# Reshaping a nanobody against a RelE/StbE family toxin

The surface covered by this nanobody was largely helical: a hydrophobic patch bordered by polar and acidic side chains, with a strand running along one side. It belonged to the target, a RelE/StbE family addiction module toxin from a Hyphomonadaceae bacterium. All structures and effects described here were predictions from a structural model, plausible but never verified by measurement.

Target sequence: MKILWLESAYLDLIGQIDFIATQNPNAAIGQLEVIENAVDNLSHFPEIGRPRRVASTRELIIQSSPLIVVYRYKPRKKVVQIIRVLHGKQNYPK

Starting nanobody: QVQLVESGGGLVQAGGSLRLSCAASGSGFIIIKSGWYRQAPGKQRELVAAILALGSTFYADSVKGRFTISRDNAKNTVYLQMNSLKPGDTAVYYCNLVAIPGGTLGSYWGQGTQVTVSS

Here is the predicted structure of the unmutated complex.
């Protein structure tokens, strides 16, 4: 299963991780590792995220992180597309 | 793919300085984190210093005030300036990059460079 990061997603990741770093650099490094591992797990279990109202999209809730990964699973293409990385109280427009 | 080559290690007396370099091959990749880890014999690899995409830095408490991480984006190179070296800094130092070449997030590592600090 291939994991592809859209531009919106990696820009989100950069901004979220750097914001955490302004408060606690060690926490920022830890959160980056948590996100890396959680997203990598989608290559094996692409349906573990809960479905959202936008078709084919899911959100991955990460118990050890305030960050939520929004992704799309395309089973025929064997691809997971990472769309957004949001703070837990954020939603993106439909 | 991203390949990393470390240089600048060696033998130095306590109180001395070394500058490690890590050159990344390739182009067009987005770097999320550049960092240096170290591993002494019989110990687990530990993060020494990191610099994030927007410039925030991290230092382990054991090296804070003595080591400085920096990068040259034009050369795709990250540096670790190590001052006031102590025998406890003896380890193999590894460069690490977290990057998104071609849209795929990956963690990339160099081969390691030995730093030995004698008393």
């Amino acid at each position: 299963m291939k994991i592809l990061w859209l531009e919106s997603a990696y820009l989100d990741l950069i901004g979220q991780i750097d914001f955490i770093a302004t408060q606690n650099p060690n926490a920022a490094i830890g959160q980056l590792e948590v996100i890396e591992n959680a997203v990598d797990n989608l290559s094996h279990f692409p349906e573990i995220g809960r479905p959202r109202r936008v078709a084919s999209t899911r959100e991955l809730i990460i118990q050890s992180s305030p960050l939520i990964v929004v992704y799309r699973y395309k089973p025929r293409k064997k691809v997971v597309q990472i769309i957004r990385v949001l703070h837990g109280k954020q939603n993106y427009p439909k | 793919q991203v390949q990393l080559v470390e240089s600048g290690g060696g033998l130095v007396q306590a109180g001395g300085s070394l500058r490690l370099s890590c050159a990344a091959s390739g182009s067009g990749f987005i770097i999320i984190k550049s960092g240096w880890y170290r591993q002494a014999p019989g110990k687990q690899r530990e993060l020494v210093a990191a610099i994030l995409a927007l410039g925030s830095t991290f230092y382990a408490d054991s090296v804070k005030g003595r080591f400085t991480i920096s990068r040259d984006n034009a050369k795709n190179t990250v540096y670790l300036q190590m001052n006031s070296l102590k025998p406890g800094d003896t380890a193999v130092y590894y460069c690490n990059l977290v990057a998104i070449p071609g849209g795929t997030l990956g963690s990339y590592w160099g081969q390691g460079t030995q730093v030995t600090v004698s008393s």

Residues were numbered sequentially along each chain, without an antibody numbering scheme. At the start, the binder's CDR1 lay against target Tyr10, Leu13, Ile14, Ile29 and Leu32. CDR2 reached from target Ile14 to Ile29, and CDR3 met target Trp5, Tyr10 and Glu36. Each round made substitutions in the parent, the best binder design up to that point.

## Round 1: Thr104Glu

The predicted verdict on Thr104Glu was improved binding. In CDR3, threonine had only grazed target Lys2, Ile3 and Leu4, whereas glutamate packed against Lys2 and Leu4. Its longer reach and a charge complementary to lysine may have helped, although no salt bridge appeared. This design became the parent.

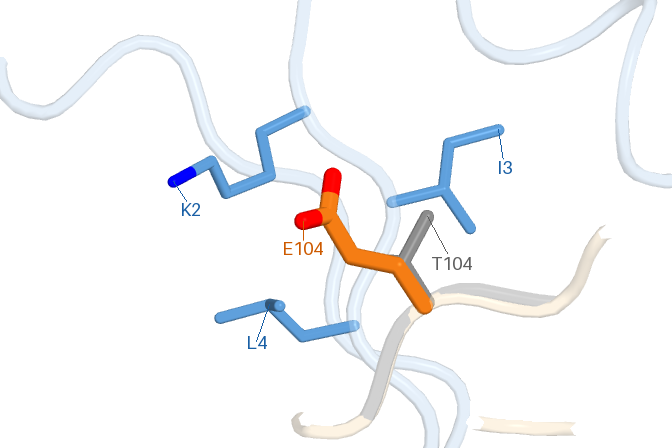
Thr104Glu, with the old side chain in gray, the new one in orange, and target Lys2, Ile3 and Leu4 in blue. The close-ups each come from a single predicted structure, whose polar contacts are dashed; the description keeps to bonds found in a majority of the models.

## Round 2: Phe58Thr

Against this target, Phe58Thr had no appreciable predicted effect. The CDR2 ring had rested on target Pro25, Asn26 and Ile29. Threonine kept the two nonpolar contacts and hydrogen-bonded to Asn26, perhaps compensating for its smaller surface. The parent was retained.

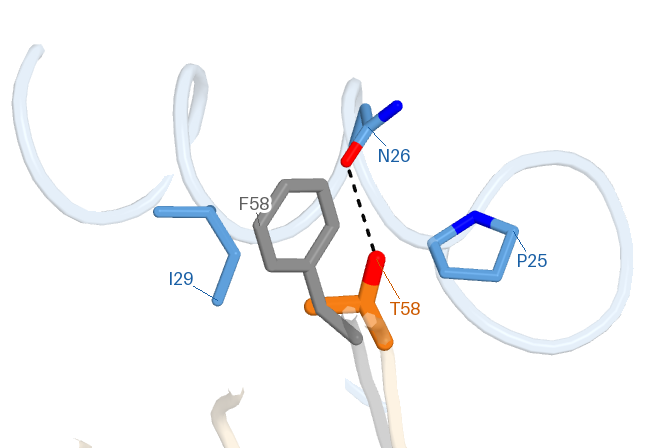
Phe58Thr beside target Pro25, Asn26 and Ile29.

## Round 3: Leu54Met/Gly103Leu/Glu104Trp

Carrying Leu54Met/Gly103Leu/Glu104Trp, the nanobody was predicted to bind far more weakly than the parent. Binder Met54 still met target Ile14 and Asp18, and binder Leu103 kept the backbone hydrogen bond to target Trp5. However, binder Trp104 gave up the packing on target Lys2 and Leu4, and binder Ile100 lost target Trp5. A poorer fit along the strand was a plausible cause, and the set was discarded.

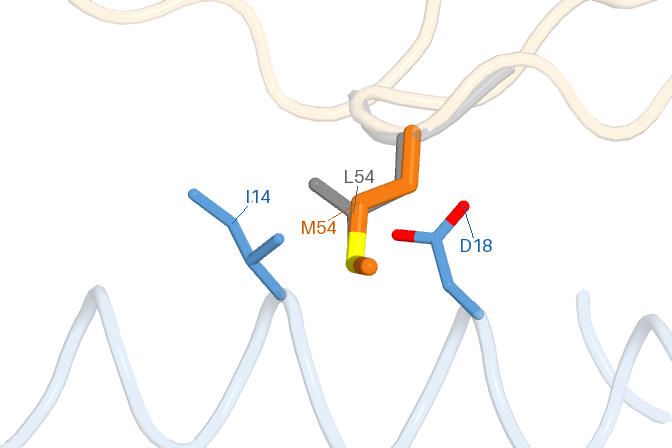
Leu54Met beside target Ile14 and Asp18.

## Round 4: Ile30Thr/Ala50Gly/Gly103Phe

The computed verdict on Ile30Thr/Ala50Gly/Gly103Phe was reduced binding. Binder Thr30 still met target Tyr10, binder Gly50 lost a faint contact with target Ile29, and binder Phe103 gained target Leu4. Removing nonpolar surface at the first two positions may have outweighed that gain. None was kept.

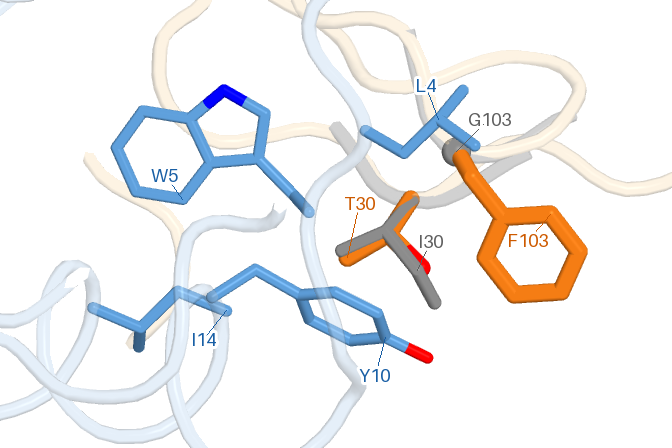
Gly103Phe and Ile30Thr with target Leu4, Trp5, Tyr10 and Ile14.

## Round 5: Leu52Tyr/Leu54Tyr/Ser56Phe

Leu52Tyr/Leu54Tyr/Ser56Phe was modelled as strongly unfavorable. The three CDR2 rings preserved contacts with target Ile14, Ile17 and Asp18 and added packing on Ala21, Thr22, Pro25 and Ala28. Meanwhile, binder Phe58 lost target Ile29, and binder Glu104 lost target Lys2 and Leu4. Bulk in one loop may have unseated other parts of the interface, and the parent stood.

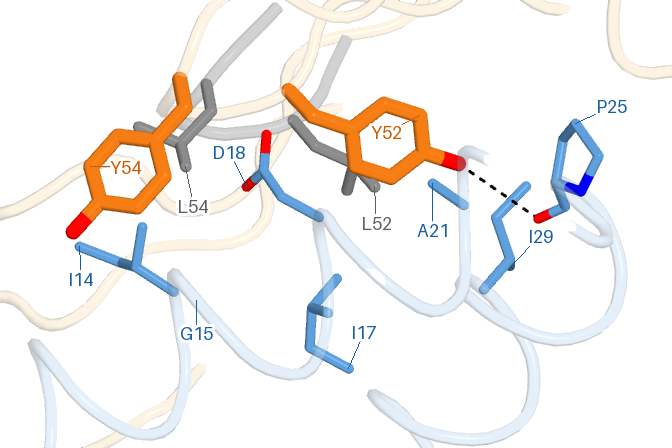
Leu52Tyr and Leu54Tyr with target Ile14, Ile17, Asp18 and Ala21.

## Round 6: Ser56Arg/Phe58Ile/Ser107Arg

With Ser56Arg/Phe58Ile/Ser107Arg, the nanobody was expected to bind more strongly than the parent. Neither serine had made much contact. In CDR2, Arg56 formed a salt bridge with target Asp18 and lay against Ala21 and Thr22. In CDR3, Arg107 paired with target Glu36 and Asp40 and hydrogen-bonded to Asn37. Binder Ile58 kept target Pro25 and Ile29 but lost Asn26.

Long, positive side chains plausibly suited the acidic border, though no substitution could be credited alone. All three joined Glu104 in the new parent.

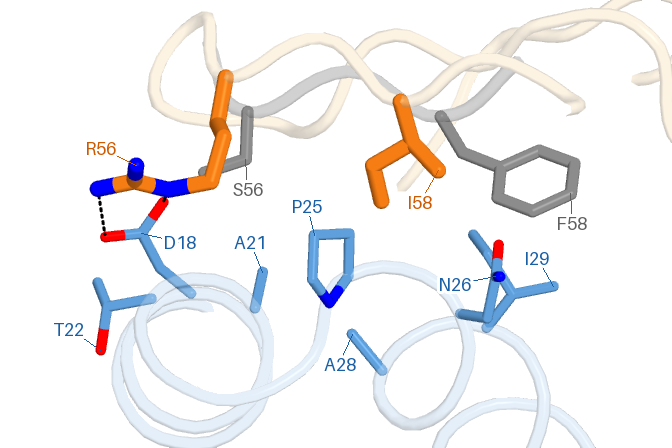
Phe58Ile and Ser56Arg with target Asp18, Ala21, Thr22, Pro25 and Ile29.

## Round 7: Val98Leu

The modelled verdict on Val98Leu was essentially unchanged binding. This CDR3 side chain exchanged target Glu36 for Leu32, a more natural partner for a hydrocarbon. Binder Arg107, however, lost its bonds to target Asn37 and Asp40, possibly cancelling any benefit. Valine stayed.

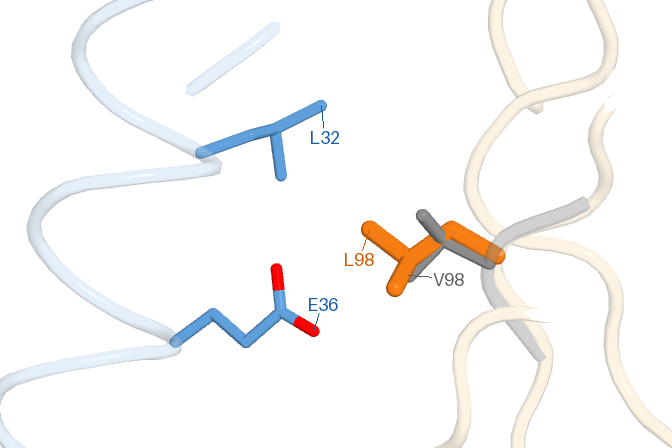
Val98Leu beside target Leu32 and Glu36.

## Round 8: Ile30Glu/Ala50Pro/Arg56Leu

For this target, Ile30Glu/Ala50Pro/Arg56Leu was predicted to be highly unfavorable. Binder Pro50 packed against target Ile29 and Leu32, but binder Glu30 left target Tyr10, and binder Leu56 could not form the salt bridge to target Asp18. The whole nanobody shifted, taking its Ile32 away from target Leu13, Ile14 and Leu32. New contacts elsewhere apparently did not compensate, and the set was dropped.

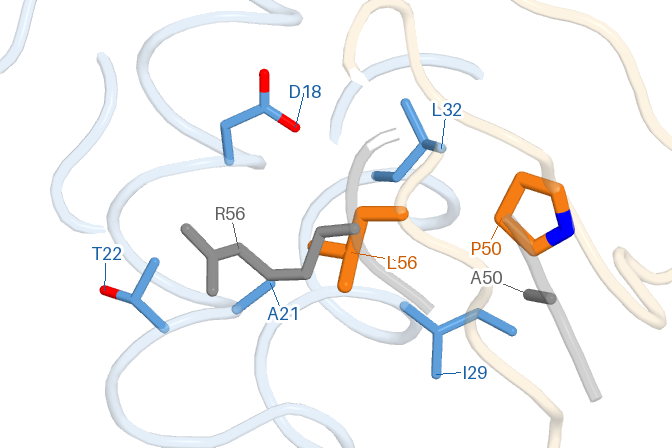
Arg56Leu and Ala50Pro with target Asp18, Ala21, Thr22, Ile29 and Leu32.

## Round 9: Ile30Val

Carrying Ile30Val, the nanobody was expected to bind much like the parent. Valine, one carbon smaller but still branched and nonpolar, preserved the CDR1 contact with target Tyr10. That carbon seemed dispensable, but the substitution was not adopted.

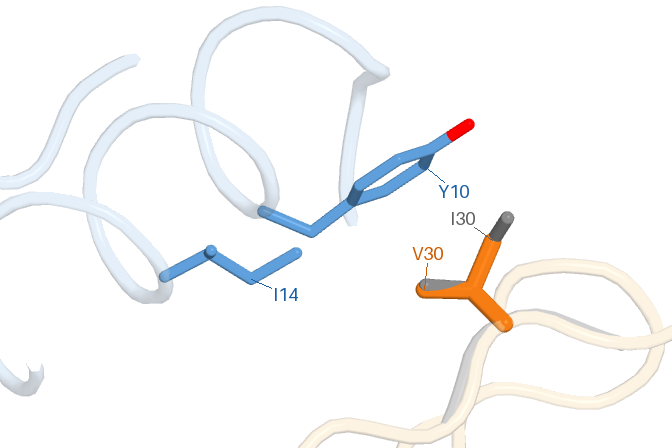
Ile30Val beside target Tyr10 and Ile14.

## Round 10: Leu52Tyr/Ile58Leu/Leu105Ile

The predicted verdict on Leu52Tyr/Ile58Leu/Leu105Ile was greatly reduced binding. Binder Tyr52 reached beyond target Ile17 to Ala21 and Ala28 and hydrogen-bonded to the target backbone, while the other two positions kept their partners. Among the losses was the salt bridge from binder Arg56 to target Asp18. Tyr52 had now accompanied two large declines, making it a suspect without proving it responsible. The parent remained.

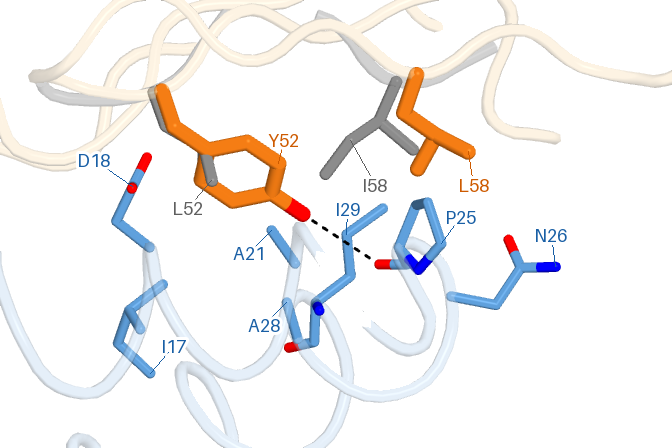
Leu52Tyr and Ile58Leu with target Ile17, Ala21, Pro25, Ala28 and Ile29.

## Round 11: Leu52Phe/Gly102Asp/Gly103Asp

Leu52Phe/Gly102Asp/Gly103Asp had no clear computed effect. Binder Phe52 kept target Ile17 and added Ala28 and Ile29, while the CDR3 aspartates made the same contacts as the glycines. Binder Lys33 and Ile100 lost target Ile29 and Trp5, respectively, perhaps offsetting the gain. A ring could thus be accommodated at position 52, though the set was not kept.

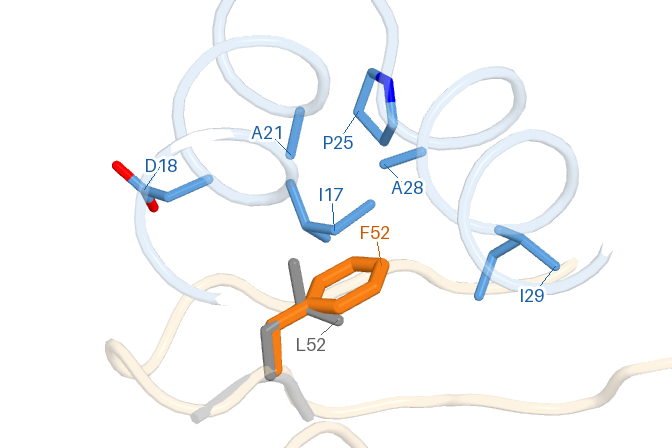
Leu52Phe with target Ile17, Ala28 and Ile29.

## Round 12: Ala50Pro/Leu54Ile/Arg107Asn

With Ala50Pro/Leu54Ile/Arg107Asn, predicted binding was about that of the parent. Binder Pro50 settled against target Ile29, binder Ile54 lost target Ile14, and binder Asn107 offered a hydrogen bond to target Glu36 in place of the salt bridges. Either those bridges contributed little or another substitution masked their loss. The parent was unchanged.

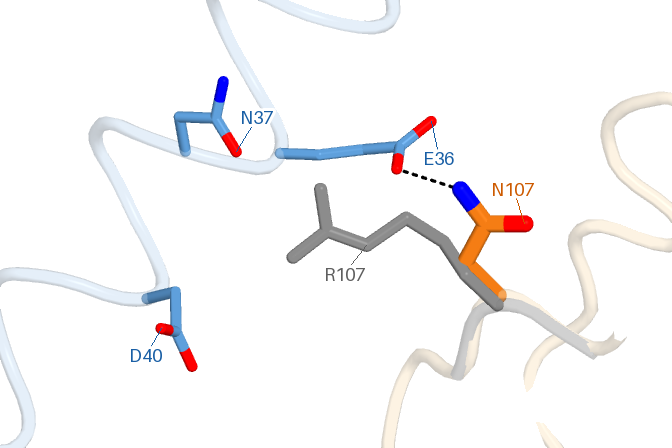
Arg107Asn beside target Glu36, Asn37 and Asp40.

## Round 13: Gly28Ile

The computed verdict on Gly28Ile was unchanged binding. Neither residue at this CDR1 position made lasting contact with the target, so the added hydrocarbon presumably had nothing to pack against. Elsewhere, binder Arg107 traded target Asn37 and Asp40 for Glu33. Glycine stayed.

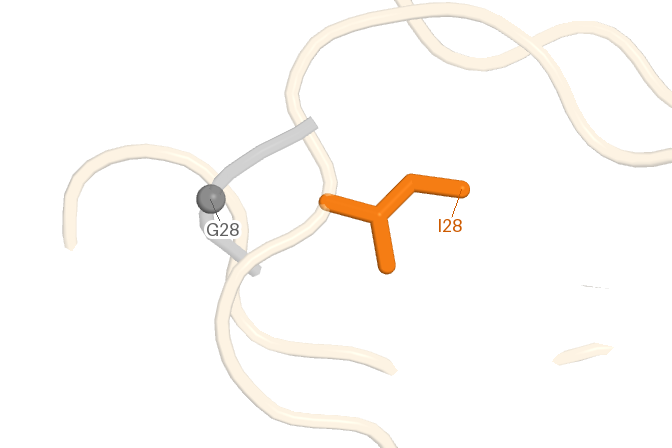
Gly28Ile, with the old binder overlaid on the new pose and no target residue near enough to draw.

## Round 14: Ile100Thr

Against this target, Ile100Thr was predicted to be unfavorable. The CDR3 isoleucine had spanned target Trp5 and Tyr10, but threonine reached only Tyr10, and binder Ile32 also lost target Leu13. A smaller, polar side chain probably matched the two aromatic rings less well. Isoleucine was retained.

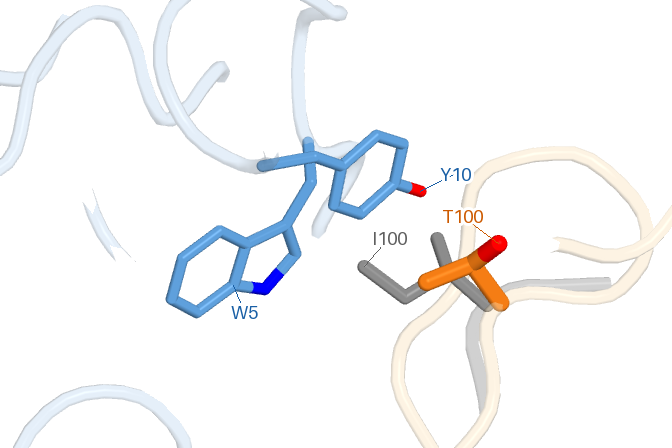
Ile100Thr beside target Trp5 and Tyr10.

## Round 15: Gly103Tyr

Carrying Gly103Tyr, the nanobody was modelled as binding about as well as the parent. The CDR3 ring gained target Leu4, while binder Glu104 lost target Lys2 and binder Arg56 lost target Thr22. The hydrogen bond to target Trp5 survived, consistent with its needing only backbone atoms. Tyrosine was not carried forward.

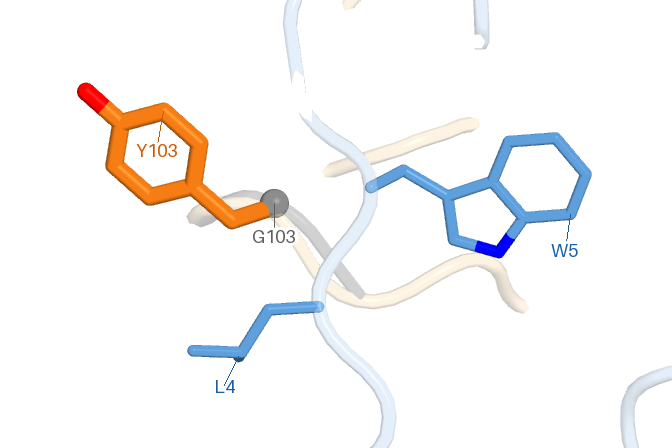
Gly103Tyr beside target Leu4 and Trp5.

## Round 16: Ala53Tyr/Leu54Lys/Arg56Asn

The modelled verdict on Ala53Tyr/Leu54Lys/Arg56Asn was reduced binding. In CDR2, Tyr53 still touched target Ile14, but Lys54 did not, nor did Ile32 in CDR1. Binder Asn56 replaced the salt bridge to target Asp18 with hydrogen bonds. Thinner hydrophobic cover and the lost charge pair may both have mattered, and the set was rejected.

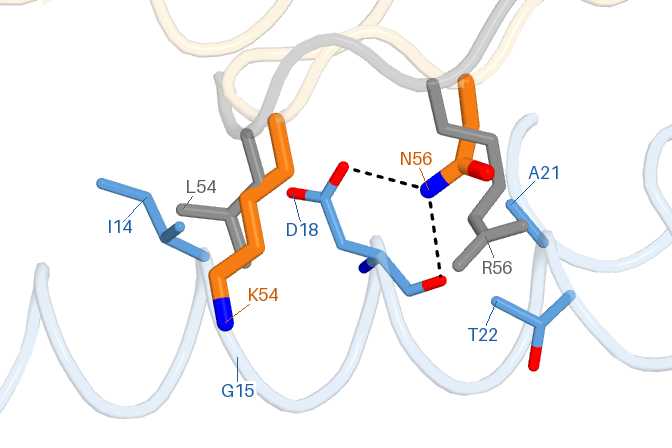
Arg56Asn and Leu54Lys with target Ile14, Asp18, Ala21 and Thr22.

## Round 17: Ile58Val

Ile58Val had little or no predicted effect. The smaller CDR2 side chain kept target Pro25 and Ile29 and added Asn26, while binder Lys33 lost target Ile29. As in round 2, size seemed to matter little here. The parent stood.

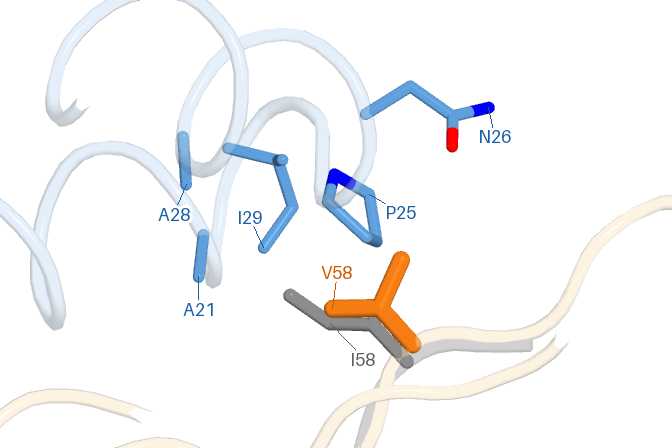
Ile58Val with target Pro25, Asn26 and Ile29.

## Round 18: Leu54Val

With Leu54Val, the nanobody was expected to bind much as the parent did. The shorter CDR2 side chain kept target Asp18 but no longer reached Ile14. Binder Ile32 and Ala53 still covered that target residue, which may explain the tolerance. Leucine stayed.

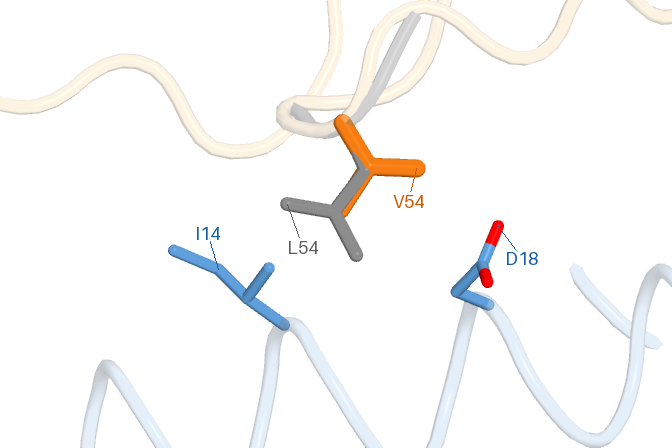
Leu54Val beside target Ile14 and Asp18.

## Round 19: Ile32Thr

The predicted verdict on Ile32Thr was sharply reduced binding. The CDR1 isoleucine had nestled among target Leu13, Ile14 and Leu32, which threonine only brushed. Losing that packing and placing a hydroxyl among hydrocarbons probably accounted for the large cost. The substitution was discarded.

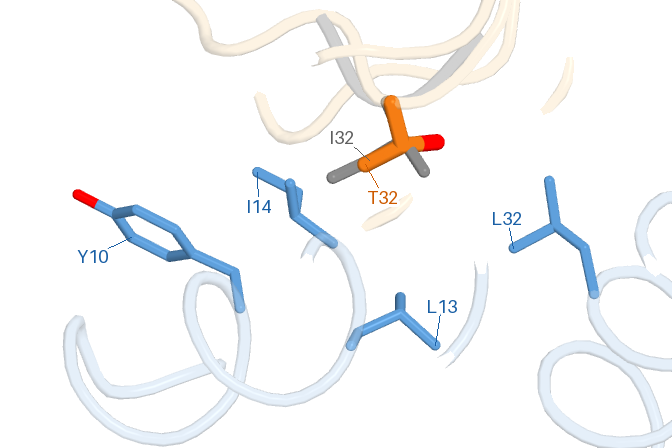
Ile32Thr with target Tyr10, Leu13, Ile14 and Leu32.

## The resulting design

The best design carried Ser56Arg/Phe58Ile/Thr104Glu/Ser107Arg, from rounds 1 and 6. It was predicted to bind far better than the starting nanobody, and its interface was modelled with confidence.

Final nanobody: QVQLVESGGGLVQAGGSLRLSCAASGSGFIIIKSGWYRQAPGKQRELVAAILALGRTIYADSVKGRFTISRDNAKNTVYLQMNSLKPGDTAVYYCNLVAIPGGELGRYWGQGTQVTVSS

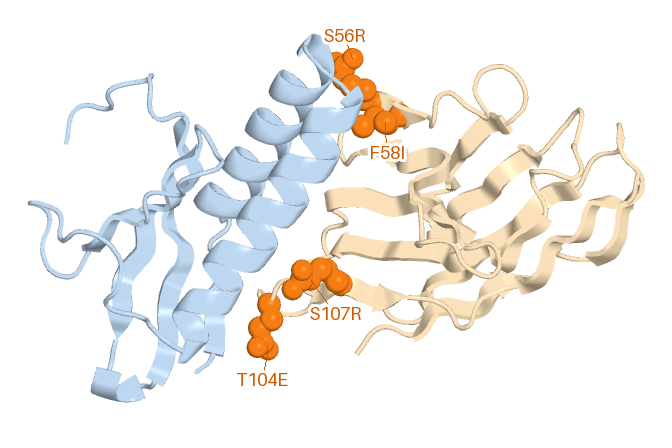
The final complex, with the target in pale blue, the binder in pale orange and the substituted side chains as orange spheres.

## What this target wanted from a binder

The predictions favored an intact hydrophobic center. The clearest evidence was for binder Ile32, against target Leu13, Ile14 and Leu32, and binder Ile100, across target Trp5 and Tyr10. At binder position 30, either isoleucine or valine suited target Tyr10.

Around that center, the predictions favored long, complementary charged side chains: binder Glu104 near target Lys2, binder Arg56 at target Asp18, and possibly binder Arg107 near target Glu36 and Asp40. Only the glutamate's benefit was isolated. Binder positions 54, 58 and 103 tolerated changes in size, with 103 holding target Trp5 through its backbone.

The substitutions to avoid were threonine at binder positions 32 and 100 and, less certainly because they came in combinations, polar residues at 30, tyrosine at 52, tryptophan at 104 and the removal of Arg56. Extra bulk brought no predicted gain when its new contacts came at the expense of existing ones.